User: The target is a TfoX N-terminal domain-containing protein from Verrucomicrobiota.

Target sequence: MRDIPFGKTIKIHPLAWLWEPLEGDPSFMLRSMFGGKAAYLDGKLMLFFFKGEESEWRGMCVCTGHEHHESLIADFPALAPHPVLPKWLYLQEEHERFESVAEKIVALARRRDPRLGVIGKPRRKRGKGKRTAERSAPGRRTRRGRDL

Starting nanobody, numbered sequentially rather than by an antibody scheme: DVQLVESGGGLVQPGGSLRLSCAASGRTFSELTFGWFRQAPGKAREFVVAIDEDGNTLDAVSLEGRFTISRDNAKNTVYLQINSLRPEDTAVYYCASAPPSNAMRFLFSGERGYWGQGTLVTVSS

All structures and shifts in binding here are predictions, not measurements.

Does I51V weaken or strengthen the binder's grip on the target?

Advisor: Neither, the predicted grip is essentially unchanged. Ile51 in CDR2 only grazes the target's Phe34, as does the smaller valine. The binder shifts and its Arg112 gains a salt bridge to the target's Glu54, without net benefit. The starting design remains the parent, the design that the next change is made on.

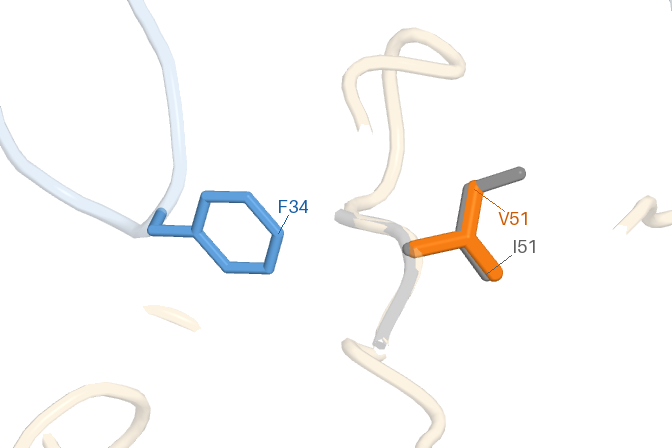
I51V beside the target's Phe34, with the old binder laid onto the new pose, the old side chain gray, the new one orange and the target blue. Throughout, dashed lines are the polar contacts of just the one model drawn; some don't hold up in repeat predictions, and the text doesn't count them.

User: Can the F108W variant out-bind the parent?

Advisor: Yes, it is predicted to. Phe108 in CDR3 lies against the target's Phe50, Trp57, His82, Val84 and Leu85. In a shifted pose, tryptophan keeps Trp57 and Val84 and trades the others for Pro83 and Tyr90. Its broader ring probably suits this largely aromatic, nonpolar patch. The binder's Arg112 also pairs with the target's Glu54, though that bridge brought I51V no advantage. F108W is carried forward.

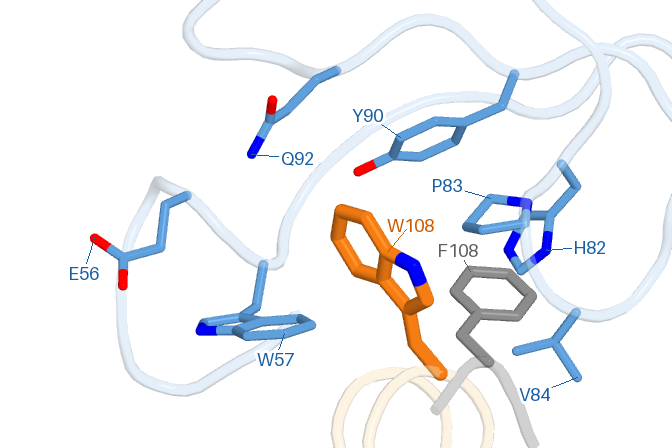
F108W among the target's Glu56, Trp57, His82, Pro83, Val84, Tyr90 and Gln92.

User: Does D52F cost us anything in binding?

Advisor: Yes, a great deal of predicted binding is lost. Asp52 in CDR2 rests against the target's Phe34 and hydrogen-bonds to its backbone. A phenylalanine side chain cannot make that bond and needs more room. The variant has no reliable pose, so its contacts are unknown.

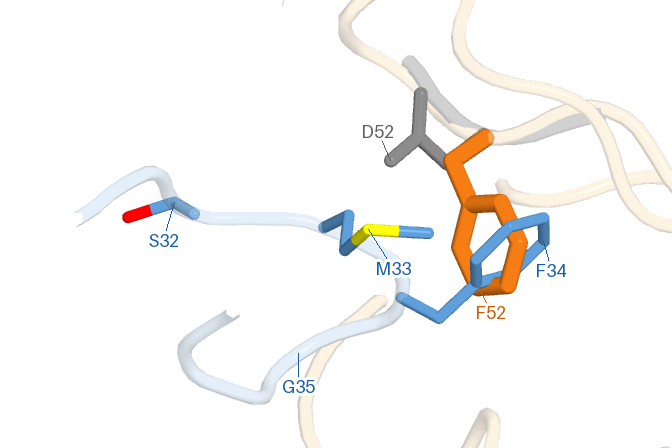
D52F laid onto the parent's pose, near the target's Ser32, Met33, Phe34 and Gly35.

User: Does T33V+L107I loosen or tighten the grip?

Advisor: It tightens the modelled grip. Binder positions 33 in CDR1 and 107 in CDR3 both touch the target's Phe34 before and after. Valine replaces a hydroxyl with a methyl, and isoleucine moves a branch point, which may give the ring a snugger nonpolar surround. The pose shifts, and framework Val61 reaches the target's Pro86. Neither change can be credited alone, and both join the parent.

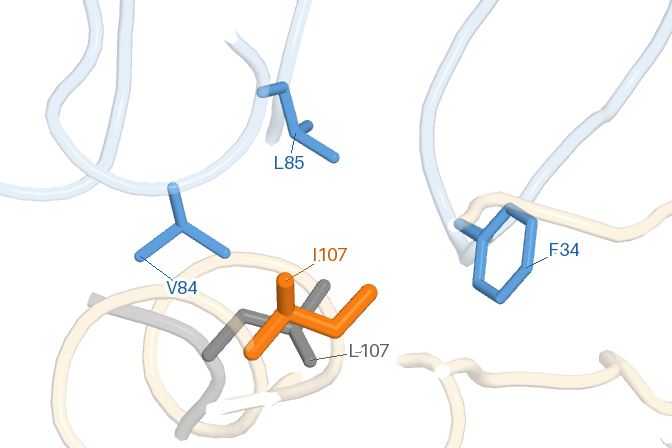
L107I with the target's Phe34, Val84 and Leu85.

User: Can S109T bind more tightly than this parent?

Advisor: Yes, by prediction it can. Ser109 in CDR3 only brushes the target's Trp57, whereas threonine settles against it, plausibly through its extra methyl group. The binder's Arg112 also gains a salt bridge to the target's Glu53. S109T is kept.

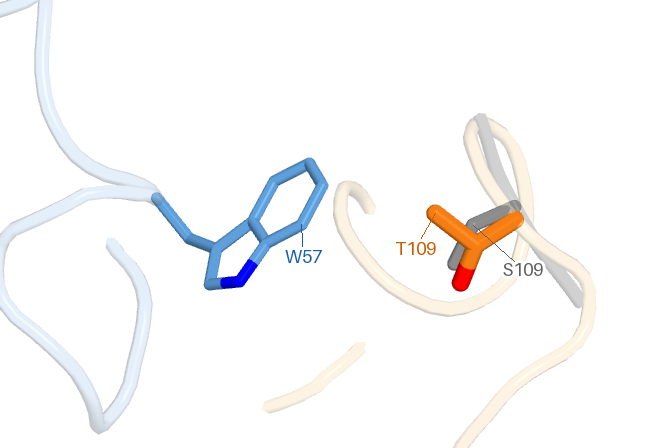
S109T beside the target's Trp57.

User: Is there a binding cost to D52E+N102I?

Advisor: Yes, a large predicted one. Glu52 keeps the hydrogen bond to the target's Phe34 backbone and also touches Met33. In CDR3, Asn102 skims the target's Glu53, while isoleucine finds no lasting partner. As the pose moves, the binder's Met104 gains contact with Phe34, but its Asn56, Val61 and Arg105 come away from the target's Met33, Pro86 and Trp57, respectively. The longer glutamate may keep its bond by displacing the binder, although N102I could share the blame.

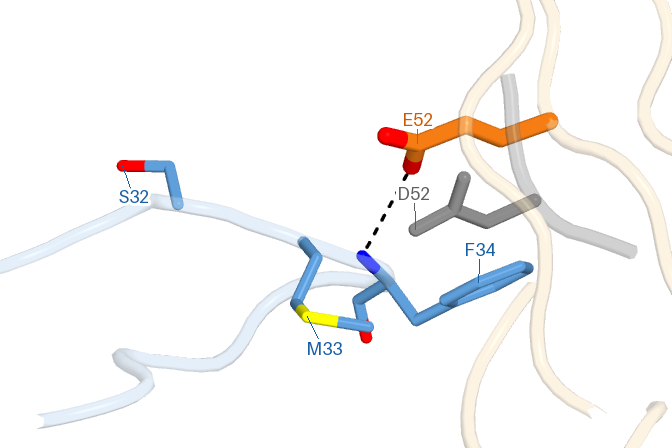
D52E with the target's Ser32, Met33 and Phe34.

User: Does S30R weaken or strengthen the hold?

Advisor: Neither, the computed hold is about the same. The pose shifts, but neither serine nor arginine at this CDR1 position makes steady contact with the target, so the added charge seems to have little to act on. The parent stays.

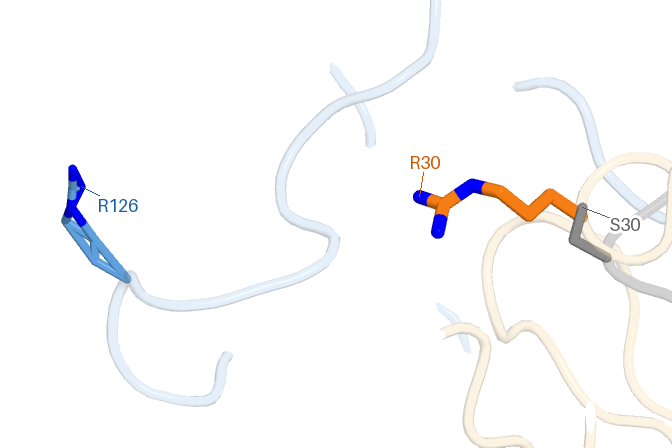
S30R with the target's Arg126.

User: Can D52F, made on the present parent, out-bind it?

Advisor: No, it is predicted to fall far short again, with no dependable pose. The changes adopted since evidently do not make up for replacing the aspartate that bonds to the target's Phe34 backbone.

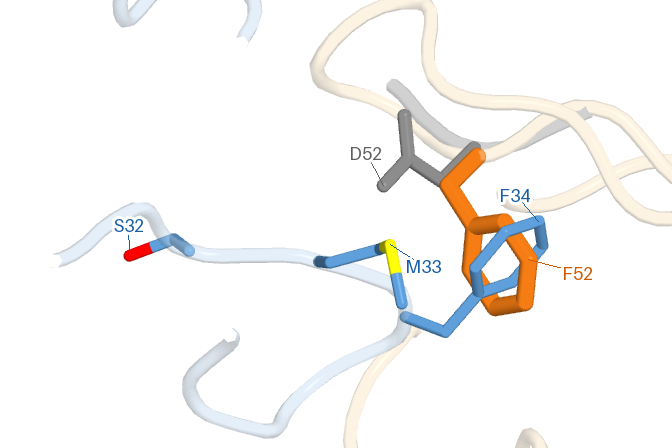
D52F laid onto the parent's pose, beside the target's Ser32, Met33 and Phe34.

User: Does M104K+R105F cost any binding?

Advisor: Yes, predicted binding drops sharply. In CDR3, Met104 nestles against the target's Phe48 and Phe50, while Arg105 pairs with its Glu54 and leans on its Trp57. Lys104 instead touches the target's Gly52, and Phe105 hardly reaches Glu54. A charge probably suits the aromatic patch poorly, and phenylalanine cannot form the salt bridge, but the two effects cannot be separated.

The binder also moves, and its Asp52 and Asn56 lose their hydrogen bonds to the target's backbone. Its Phe47 slides from the target's Val84 to Leu85, and its Trp108 gains a backbone hydrogen bond to the target's His82.

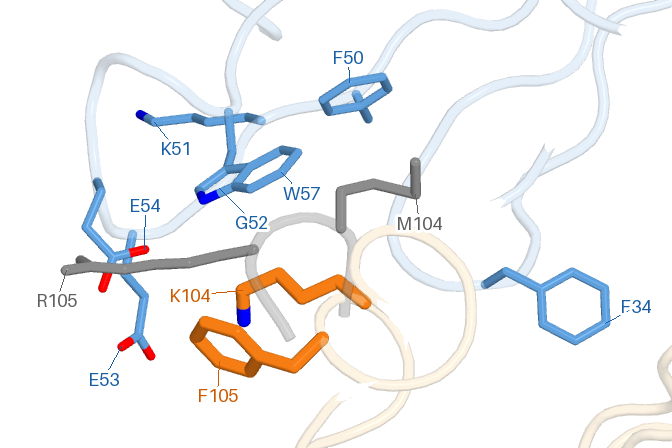
M104K+R105F among the target's Phe34, Phe50, Gly52, Glu54 and Trp57.

User: Is the grip weaker or stronger with A50S?

Advisor: Neither, it is expected to be much the same. Ala50 in CDR2 sits against the target's Phe34, and so does serine. A hydroxyl on so small a side chain appears tolerated, but the parent keeps alanine.

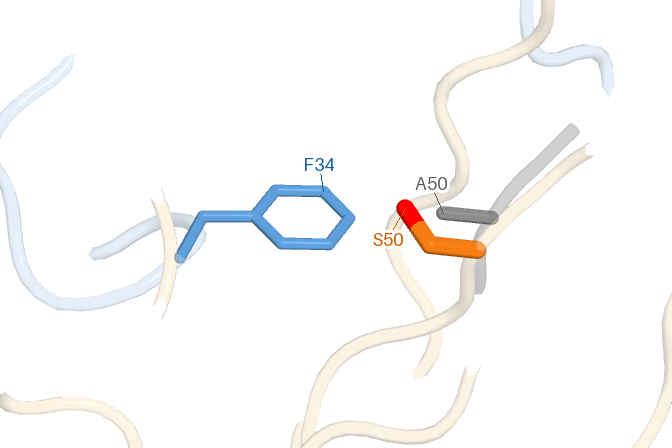
A50S beside the target's Phe34.

User: Can E53W+W108Y out-bind the parent?

Advisor: No, it falls far short in the predictions. The binder's Glu53 in CDR2 has no stable contact, and tryptophan there reaches the target's Phe34 and Gly35. However, the binder's Trp108 by now spans the target's Phe50, Trp57, His82, Pro83 and Tyr90, whereas tyrosine meets only Val84. The pose shifts, and the binder's Val61 leaves the target's Lys87. Losing the broad tryptophan contact is a likely cause, though neither change is tested alone.

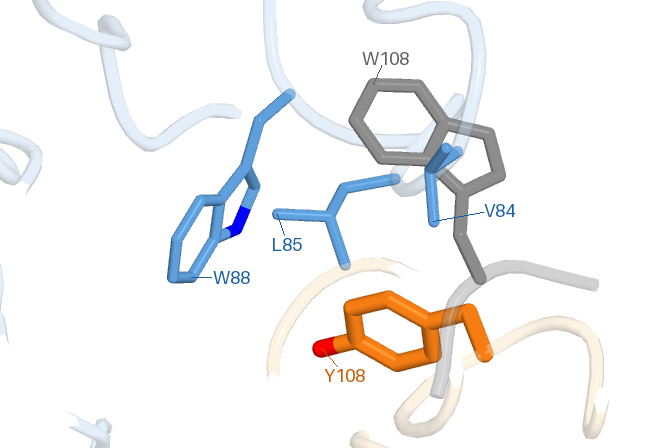
W108Y near the target's Val84, Leu85 and Trp88, with the old binder laid onto the new pose.

User: Do we give up any binding with D52S?

Advisor: Yes, the computed loss is large. Serine touches the target's Met33 and Phe34 but lacks aspartate's hydrogen bond to the backbone. The binder's Asn56 also loses its bond to the target's Ser32, and its Trp108 parts from the target's Phe50. This suggests that Asp52 helps seat the wider interface, and that simply being small and polar is not enough there.

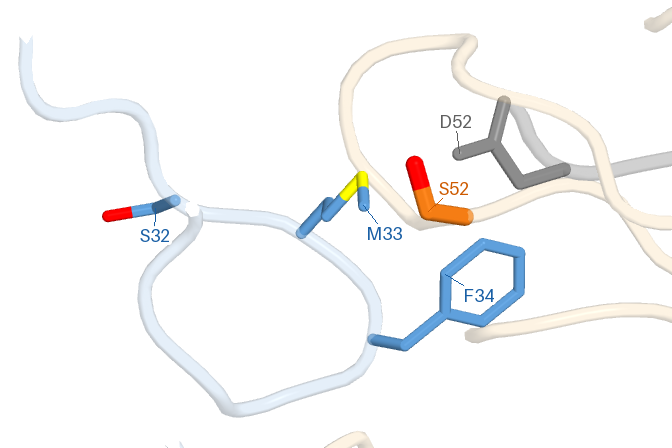
D52S with the target's Ser32, Met33 and Phe34.

User: Does S30N weaken or strengthen the grip?

Advisor: Neither, the modelled grip is essentially level. Like serine and arginine, asparagine at this CDR1 position finds no regular partner. The pose shifts and the binder's Val61 loses the target's Pro86 and Lys87, which suggests those contacts matter little. The parent is unchanged.

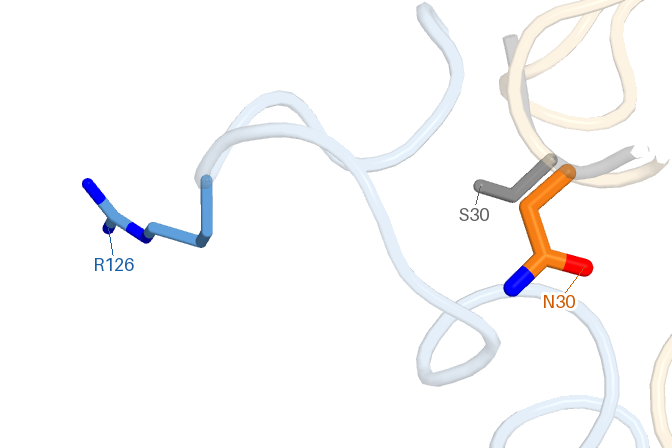
S30N with the target's Arg126.

User: Can A50F bind better than the parent?

Advisor: No, its predicted binding is far weaker. The new ring in CDR2 still touches the target's Phe34, but the binder moves, its Phe47 gaining the target's Leu85 and its Val61 losing Pro86. Since alanine and serine fare alike, the space beside Phe34 probably fits only a small side chain.

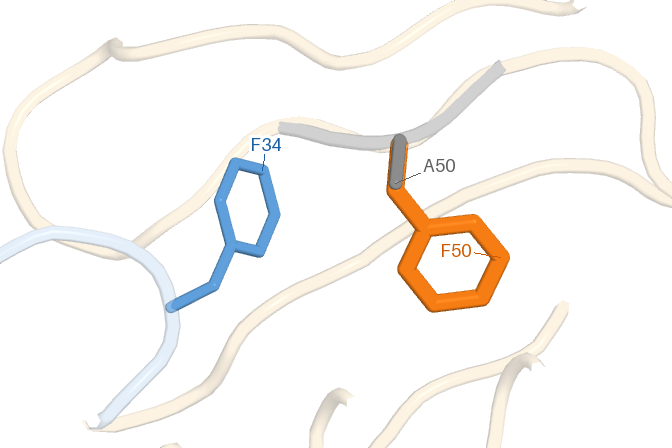
A50F beside the target's Phe34, with the old binder laid onto the new pose.

User: Does D52N cost anything in binding?

Advisor: Yes, a heavy loss is predicted. Asparagine is close to aspartate in size, but it is neutral and replaces one hydrogen-bond acceptor with a donor. The bond to the target's Phe34 backbone may therefore depend on a carboxylate. No trustworthy pose emerges, so the contacts cannot confirm this.

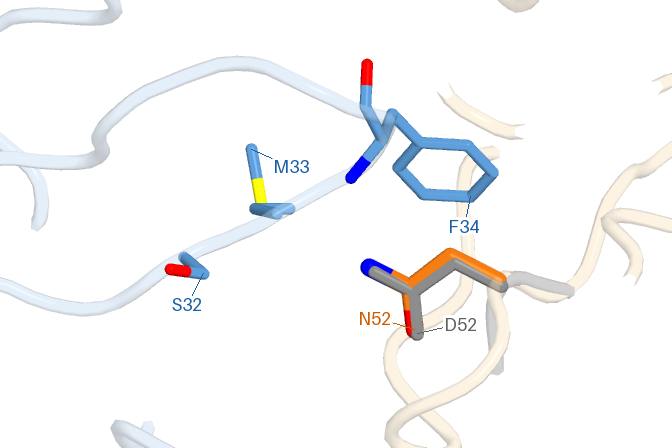
D52N laid onto the parent's pose, near the target's Ser32, Met33 and Phe34.

User: Does L58D loosen or tighten the hold?

Advisor: It greatly loosens the predicted hold. Leu58 in CDR2 lies against the target's Phe34, Leu85 and Trp88. Aspartate would remove nonpolar surface and put a charge among hydrophobic side chains. That is a plausible cause, but the variant cannot be placed on the target with confidence.

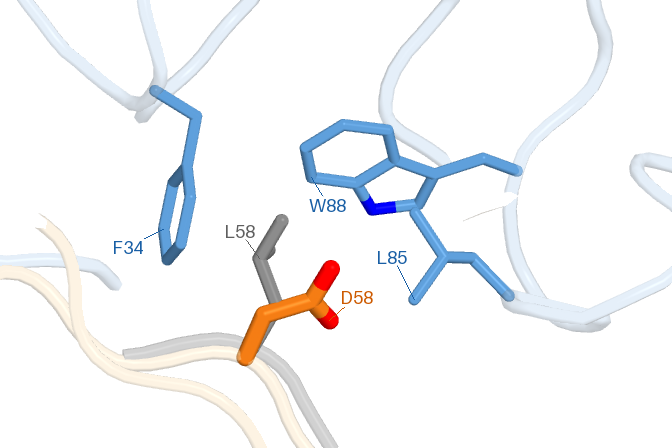
L58D laid onto the parent's pose, with the target's Phe34, Leu85 and Trp88.

User: Which design comes out best overall?

Advisor: The one carrying T33V+L107I+F108W+S109T. It is predicted to bind far better than the start, with moderate confidence in its modelled interface.

Final sequence: DVQLVESGGGLVQPGGSLRLSCAASGRTFSELVFGWFRQAPGKAREFVVAIDEDGNTLDAVSLEGRFTISRDNAKNTVYLQINSLRPEDTAVYYCASAPPSNAMRFIWTGERGYWGQGTLVTVSS

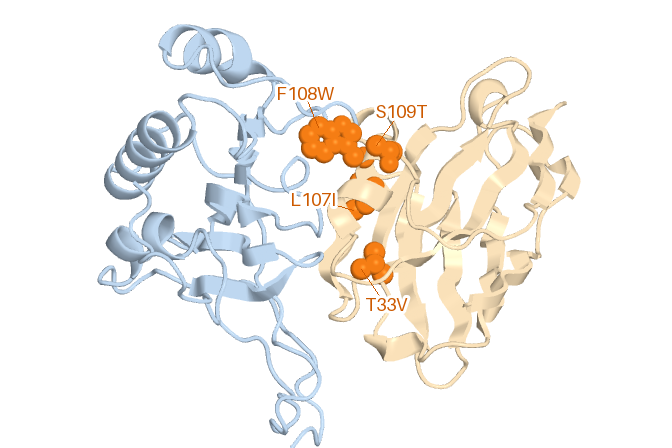
The whole final complex, with the target pale blue, the binder pale orange and the side chains that differ from the start as orange spheres.

User: What does this target want from a binder?

Advisor: The predictions favor a close, mostly nonpolar fit around the target's Phe34, supplied by the binder's Val33, Ala50, Leu58, Ala103 and Ile107. Position 50 does best small and position 58 hydrophobic. Alongside, the binder's Asp52 and Asn56 hydrogen-bond to the target's backbone, and every variant that replaces Asp52 fares far worse.

In CDR3, they favor tryptophan at 108 across the patch around the target's Trp57 and Tyr90, with threonine at 109 against that same Trp57. The binder's nonpolar Met104 covers the target's Phe48 and Phe50, while its Arg105 and Arg112 offer positive charge to the target's loop bearing Glu53 and Glu54, although none of these three binder residues is tested alone.

The predictions argue against bulk at binder position 50, replacing aspartate at 52, negative charge at 58, and the pairs M104K+R105F and E53W+W108Y. The changes tried at 30 and 51, which scarcely meet the target, bring no expected gain.